# Substitutions at the interface between a minibinder and YggL

The target was YggL, a 50S ribosome-binding protein from Vibrio, and the sequence used may represent one domain of it.

Target sequence: MKNQKSKRVRKKLFLDEFAKFGVQVKFQFDYEDAQDSELFFDDFFTFLGDQDLTFYGGHSKNDFSAVVLSQGRYTSITDKERTEIENWLNTHKLCSDVVVSEVVDLKNII

The starting design was a minibinder of 94 residues: SELIEQLEEFLEELKELTEELREAVEEGASVEEKIRISRKIFYVALRINKVLEKLGAPGFYFESEEAREGINEVAKENIENAEELIEQVEEFLQ

Computed backbone of the complex, before any changes:
């Protein structure tokens, strides 16, 4: 017999059918011109927003590291969206060493 | 003086956002709310560092954590880093 948490608890903790999946994104960002950094992140955040995605994380001077996830509370990133993020980043001249994880459960992250 | 005025405005915004994020963490605000505040902090820190560079001062850049850290742990790190940046800017201004 398997003990199962209530629906309310599963929703609160993002468990089972309420699991939320996202991706981890890392890249090097080469900005010696500070104006280019703001324009780049505006473009990146617009790209994410157009797909109903957002992120949390941060960057050092040359590093960006974040979790990218859907803005929908119980909506997960798809493999297609993962690939689109990776392709978008790889086409940008200011980004290098792009790593986008496989789609992963955010249970212990959110 | 225009750059200094910008820096002072951004400093006040950073202070407000840092307190907002601290309250969100302490009160157990939603993931979405913590993300919203953290994005605002990300941008204002970027703008402060741009102004500092134009003024010939060293910037202070947040260290990024591995993406597997929890949202509360990332938020606390952002608060600590924001407080360091606030100190640096205040020292520069005085």
């Amino acid at each position: 017999m398997k003990n199962q948490k209530s629906k309310r608890v599963r929703k609160k903790l993002f468990l089972d059918e309420f699991a939320k999946f996202g991706v981890q994104v890392k890249f090097q960002f080469d900005y010696e011109d500070a104006q280019d950094s703001e324009l780049f992140f505006d473009d990146f955040f617009t790209f994410l927003g157009d797909q109903d995605l957002t992120f949390y994380g941060g960057h050092s001077k040359n590093d960006f590291s974040a979790v990218v996830l859907s803005q929908g509370r119980y909506t997960s990133i798809t493999d297609k969206e993962r690939t689109e993020i990776e392709n978008w980043l790889n086409t940008h001249k200011l980004c290098s060493d792009v790593v986008v994880s496989e789609v992963v459960d955010l249970k212990n992250i959110i | 003086s225009e750059l200094i005025e910008q820096l002072e405005e951004f400093l006040e915004e950073l202070k407000e956002l840092t307190e907002e994020l601290r309250e969100a963490v302490e009160e157990g605000a939603s993931v979405e709310e913590k993300i919203r505040i953290s994005r605002k902090i990300f941008y204002v820190a970027l703008r402060i560092n741009k102004v500092l560079e134009k003024l010939g001062a060293p910037g202070f850049y947040f260290e990024s954590e591995e993406a597997r850290e929890g949202i509360n742990e990332v938020a606390k790190e952002n608060i600590e880093n924001a407080e360091e940046l606030i100190e640096q800017v205040e020292e520069f201004l005085q």

The site on YggL spanned a helix, several strands and the adjoining loops. The target helix presented acidic E38 and D42 beside aromatic F41 and F45, while a strand running from T54 to S60 offered both aromatic side chains and backbone groups available for hydrogen bonding. The binder met this surface with its second helix, the following loop and part of its third helix.

All structures and outcomes described here came from computation, and no affinity was measured. Each step introduced one or two substitutions into the best design so far, termed the current lead, and was judged against it.

## The middle of the second helix

In step 1, R47N was predicted to weaken binding greatly. Binder R47 had formed a salt bridge with target E38. Asparagine is shorter and uncharged, so it probably could not replace that interaction, although the variant could not be placed reliably enough to inspect its contacts. The starting design remained the current lead.

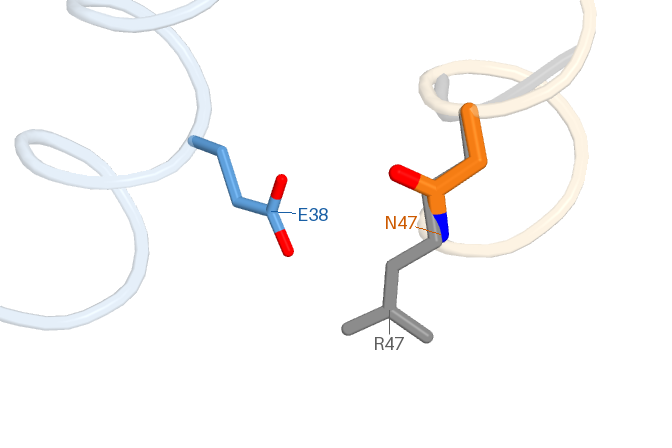
R47N is shown near target E38 with the variant overlaid on the earlier pose, the old side chain in gray, the new one in orange and the target residue in blue. Here and below, any dashes link polar atoms that lie close in one sampled model; some don't hold up in repeat predictions, and the text doesn't count them.

Step 2, F42L+R68G, weakened predicted binding and was discarded. Binder F42 had nestled among target F41, F45, G58, H59 and F64, whereas R68 in the binder loop only grazed target Q24 and I109. The variant had no dependable pose. Leucine may have filled the aromatic pocket less well, but the effects of the two substitutions could not be separated.

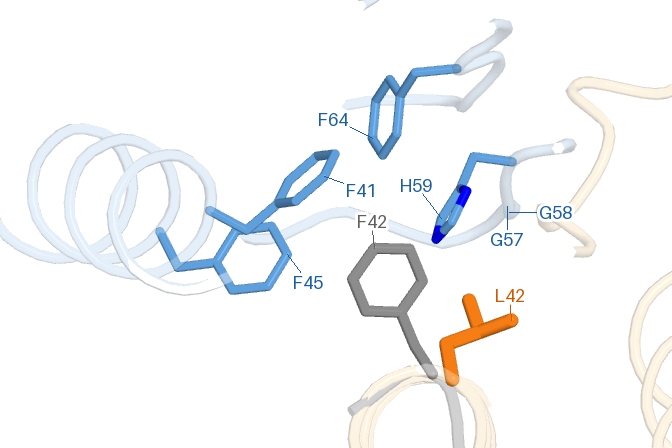
F42L is superimposed on the earlier pose among target F41, F45, H59 and F64.

With R47E in step 3, predicted binding fell sharply, and the current lead stood. The substitution put a negative charge where arginine had paired with target E38. Repulsion was plausible, though no trustworthy pose emerged to show it. Since neutral asparagine had also fared badly, the loss of arginine was the simpler explanation for both results.

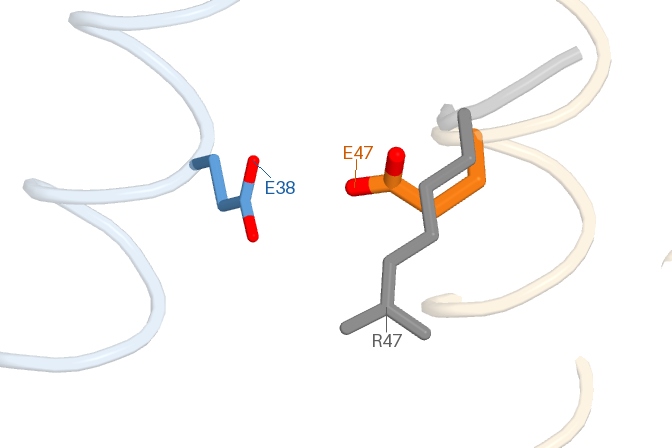
R47E is shown beside target E38.

## The binder loop and the target strands

Step 4 introduced A67L, which left predicted binding essentially unchanged. In the binder loop, alanine had rested against target Q24 and A66. Leucine lay against target Q24 and K26 and made a backbone hydrogen bond to Q24, while binder S38, I71 and A75 gained contacts with target Y56. These additions brought no clear advantage, and alanine was retained.

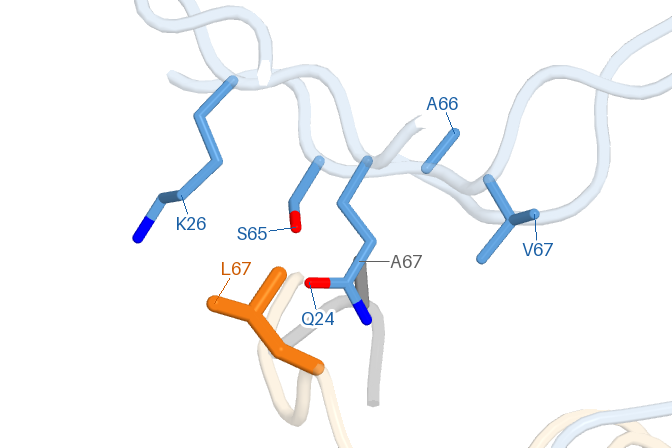
A67L is shown with target Q24, K26, S65, A66 and V67.

In step 5, G59R+F62W was predicted to strengthen binding greatly, and the variant became the current lead. Binder G59 had lacked a steady partner, but arginine hydrogen-bonded to the backbone of target Y31 and lay against target E32. Binder F62 had shared a backbone hydrogen bond with target S60, whereas tryptophan packed against target H59.

Nearby, binder S64 gained a main-chain hydrogen bond with target H59, and binder Y61 gained a hydrogen bond to target E32. Some contacts were lost, including the salt bridge from binder K50 to target E38. The pair may have seated the loop better along the target strand, helped by the removal of a flexible glycine, but neither substitution could be credited alone.

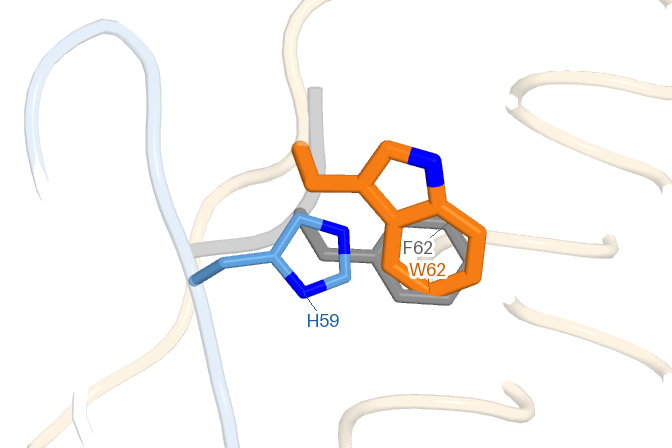
F62W is shown next to target H59.

## The helices around target T54 to Y56

V74I, in step 6, caused a large loss of predicted binding and was dropped. On the binder's third helix, valine had touched target Y56 and G57, while isoleucine touched only Y56. Binder I35 also lost contact with target T54, and binder S64 lost both its packing against target G58 and its main-chain bond with H59. The fit may have been so close that one extra carbon displaced neighbouring parts of the interface.

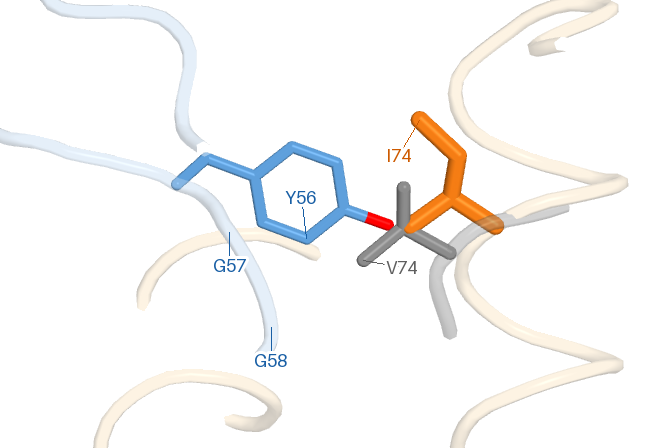
V74I is shown with target Y56, G57 and G58.

At step 7, R39N was predicted to strengthen binding and was carried forward. Arginine on the second helix had packed against target F45 and hydrogen-bonded to T54. Asparagine kept a bond to T54 and added one to the backbone of target F55, suggesting that a short amide suited this strand. Binder V31, F42 and L46 gained packing against target F14, F55 and F41, respectively, although binder Y43 and Y61 each lost a hydrogen bond.

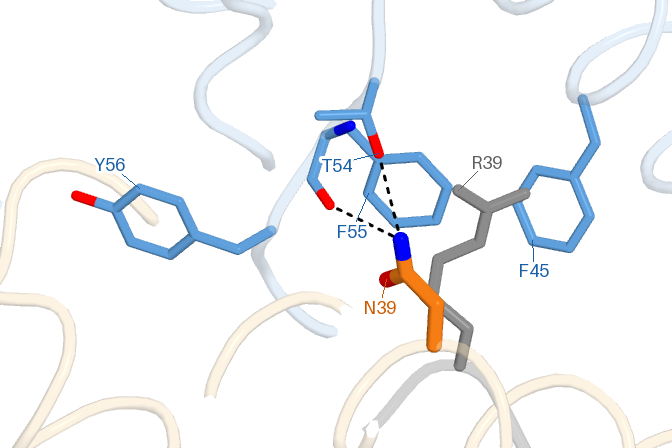
R39N is shown among target F45, T54, F55 and Y56.

## The target loops at the rim

Step 8, R59L+W62F, made little difference to predicted binding and was not adopted. Binder R59 had hydrogen-bonded to the backbone of target Y31 and E32, whereas leucine merely brushed target A34. At binder position 62, packing against target H59 gave way to faint contact with H59 and S60, and binder E53 newly met target D33. Neither arginine nor tryptophan therefore seemed essential in this background, although glycine was not restored at position 59 for comparison.

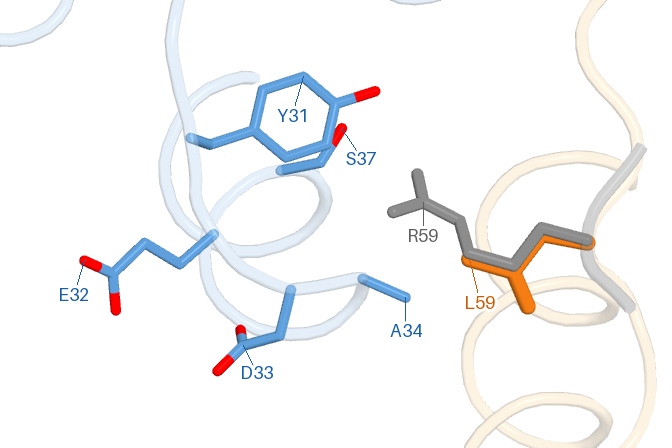
R59L is shown near target Y31, E32, D33, A34 and S37.

Predicted binding weakened with E32D in step 9, so the binder kept its glutamate. Both acids formed a salt bridge from the second helix to target R73, and binder Y43 even regained a hydrogen bond to target D42. The shorter aspartate may have imposed a poorer geometry, but the contacts themselves did not explain the decline.

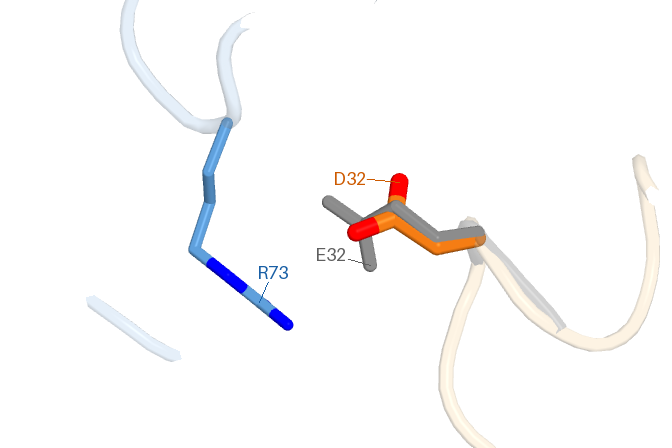
Binder substitution E32D is shown opposite target R73.

## Along the second helix and the loop

In step 10, R47A was predicted to weaken binding severely and was rejected. In the current lead, binder R47 made only glancing contact with target E38, and the alanine variant could not be docked with confidence. So faint a contact did not account for so large a loss. Arginine may have supplied a longer-range attraction to the acidic target helix, which asparagine, glutamate and alanine would all lack.

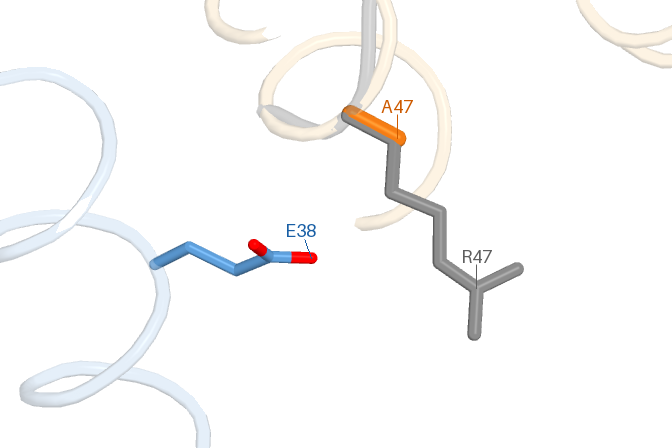
R47A is overlaid on the earlier pose beside target E38.

Step 11 combined R47L+K50Y and gave much weaker predicted binding, leaving the current lead in place. Binder R47 had lain near target E38, while binder K50 had packed against target A34, Q35 and E38, with a hydrogen bond to Q35 and a salt bridge to E38. The new contacts were uncertain. Both positive charges were removed, but replacing R47 had already proved costly alone, so the effect of tyrosine remained unknown.

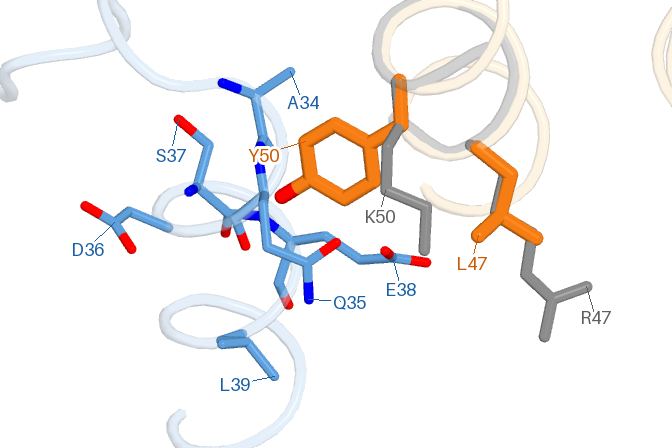
R47L+K50Y is superimposed on the earlier pose alongside target A34 to L39.

I35M+E69M, in step 12, also lowered predicted binding steeply and was set aside. Binder I35 had sat against target T54, Y56 and L69, whereas binder E69 scarcely reached target I109. No reliable pose was obtained. Flexible methionine may have fitted the hydrophobic patch less well than branched isoleucine, but the paired change could not establish this.

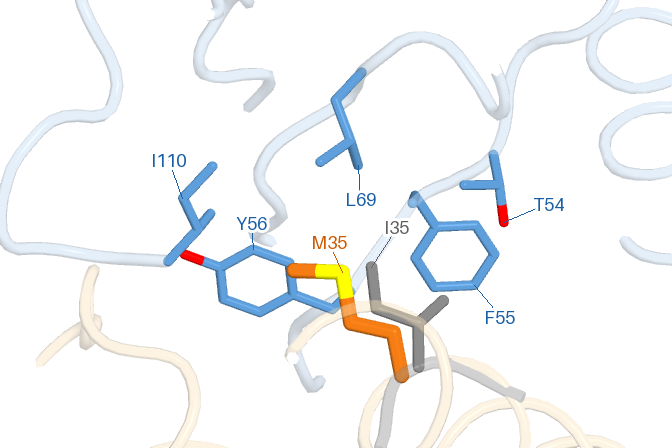
I35M is overlaid on the earlier pose with target T54, Y56, L69 and I110.

For K50R+W62F in step 13, predicted binding stayed about level, and neither substitution was kept. Arginine preserved the salt bridge and packing with target E38 but gave up lysine's contacts with A34 and Q35, while binder L46 gained contact with E38. Phenylalanine again only skimmed target H59 and S60, adding to the evidence that tryptophan's packing against H59 was dispensable.

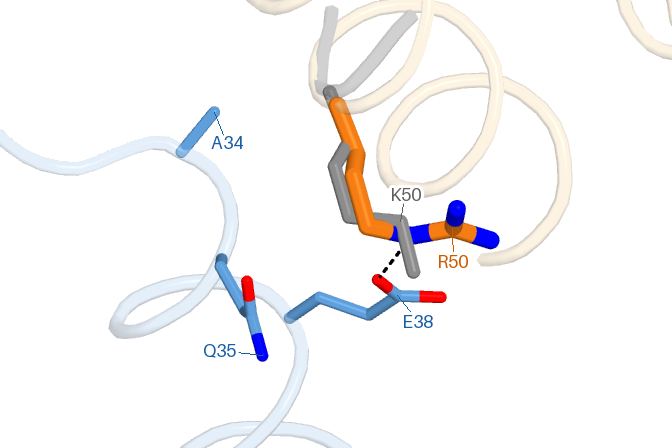
K50R is shown with target A34, Q35 and E38.

In step 14, E66Y was predicted to weaken binding and was discarded. Glutamate in the binder loop had formed a salt bridge with target K26. Tyrosine instead lay against target G57, G58 and S65, and binder V74 lost its contact with G57. The new aromatic packing apparently did not compensate for the charge pair and the packing it displaced.

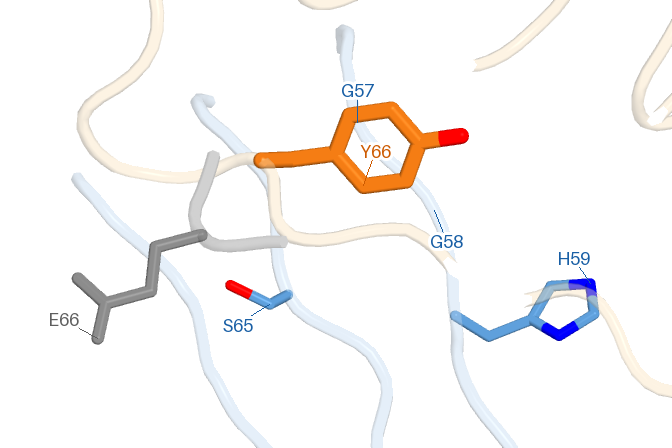
E66Y is shown near target G57, G58, H59 and S65, with the earlier binder overlaid on the new pose.

## The acidic face of the target helix

Step 15, Y43R, strengthened predicted binding, and the variant became the current lead. Tyrosine had packed against target F45. Arginine retained that packing and added a salt bridge with target D42, probably because its long aliphatic stem and charged tip suited a ring lying next to an acid. Binder R47 also gained a salt bridge with D42, while binder N39 and L46 gained packing against target F45 and E38, respectively.

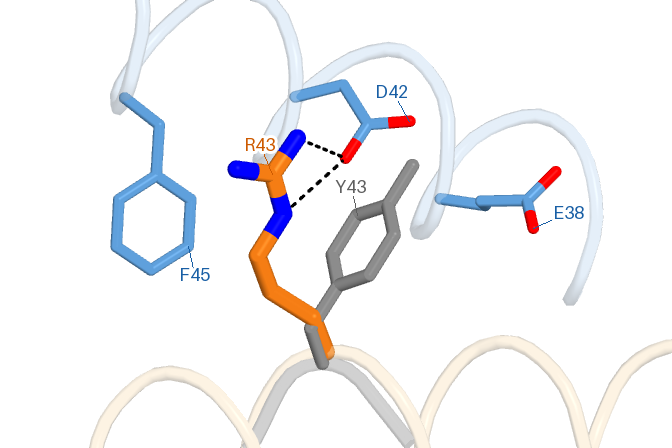
Y43R is shown with target E38, D42 and F45.

K50R alone, in step 16, had no appreciable effect on predicted binding, and lysine stayed. Both side chains packed against target E38 and formed a salt bridge with it, although only lysine touched Q35. The shared positive charge seemed to matter more than the shape of the group carrying it.

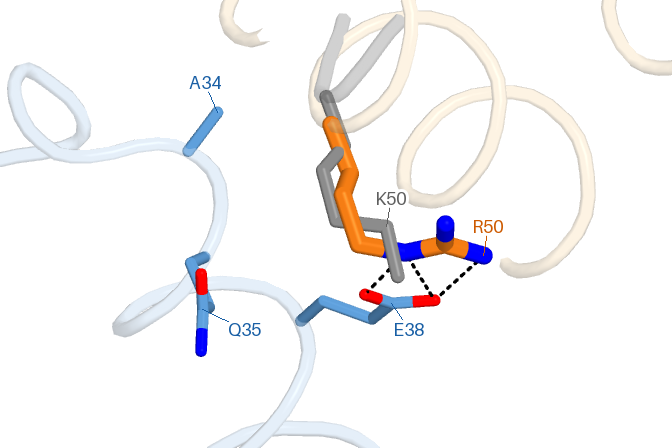
K50R is shown facing target A34, Q35 and E38.

## Polar contacts with the target strands

In step 17, E69P left predicted binding much as it was and was not retained. Binder E69 had hydrogen-bonded to target Q24 and made a backbone hydrogen bond to target Y56. Proline made only marginal contact with target Y56 and I109, and the main-chain bond between binder S64 and target H59 disappeared. The contacts did not explain why these losses were tolerated.

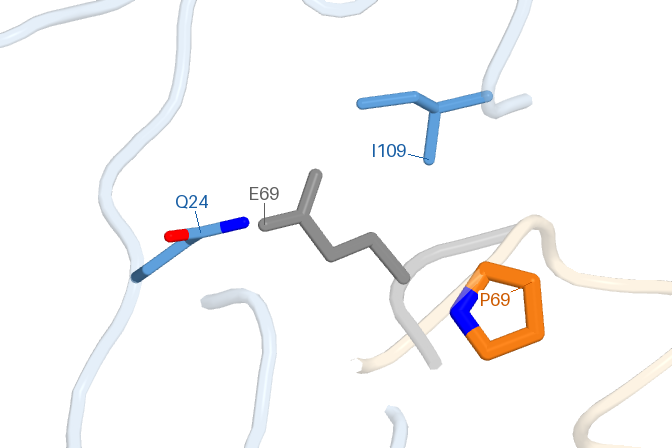
E69P is shown near target Q24 and I109.

N39D, in step 18, was predicted to weaken binding, so asparagine was kept. Aspartate preserved the packing against target F45 and the hydrogen bond to T54 but lost the bond to the backbone of F55. Unlike asparagine, a charged aspartate side chain cannot donate a hydrogen bond. Arginine had also lacked this backbone contact, which suggested that the position favored a donor of suitable length.

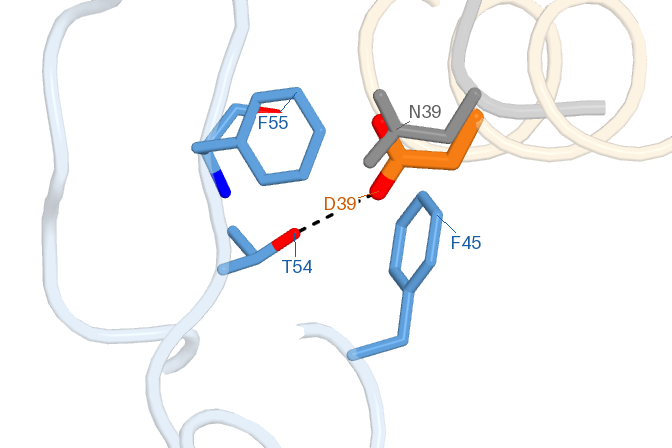
N39D is shown with target F45, T54 and F55.

At step 19, E69D produced no clear change in predicted binding, and the current lead was retained. Aspartate lost glutamate's bonds to target Q24 and Y56 and found no lasting partner, while binder S64 lost a hydrogen bond to the backbone of target H59. As with proline, the result implied that the contacts of binder E69 contributed little.

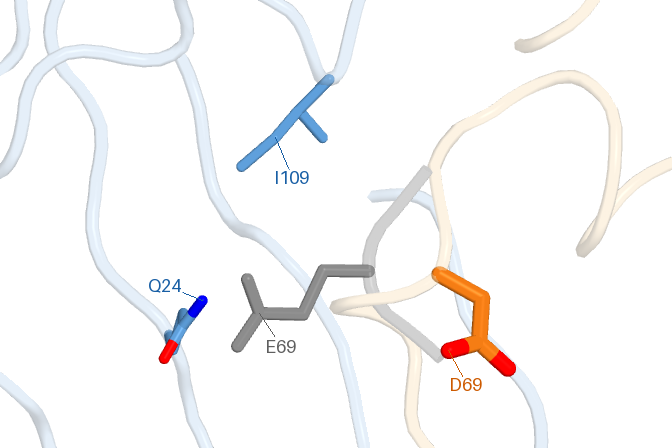
E69D is shown beside target Q24 and I109.

## The interface as a whole

The best design overall came from step 15 and carried R39N+Y43R+G59R+F62W. It was predicted to bind far more strongly than the starting design, and its interface was modelled with confidence.

Final sequence: SELIEQLEEFLEELKELTEELREAVEEGASVEEKIRISNKIFRVALRINKVLEKLGAPRFYWESEEAREGINEVAKENIENAEELIEQVEEFLQ

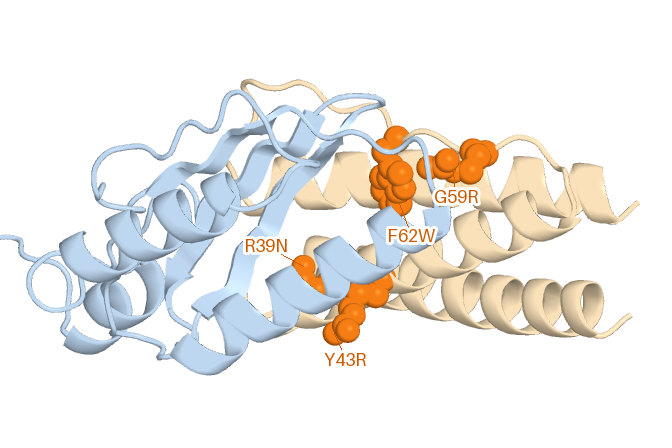
The final complex is shown with the target in pale blue, the binder in pale orange and the side chains that differ from the start as orange spheres.

The predictions favored a binder that faced target E38 and D42 with positive side chains: arginine at binder positions 43 and 47, and lysine or arginine at 50. Every variant lacking R47 fared far worse. Beside this charged face, they favored asparagine at binder position 39, bonding to target T54 and the F55 backbone. Binder F42 occupied the aromatic pocket, and I35, I71 and V74 covered target Y56, although I35 and F42 were changed only in pairs and I71 was never varied.

At the rim, the predictions preferred glutamate at binder positions 32 and 66, near target R73 and K26. The loop benefited from G59R+F62W together, yet later tolerated leucine at 59 and phenylalanine at 62, and positions 67 and 69 also allowed some variation. The changes to avoid, on these predictions, were removal of the positive charge at binder position 47, the bulkier isoleucine at 74, aspartate at 32 or 39, and tyrosine at 66.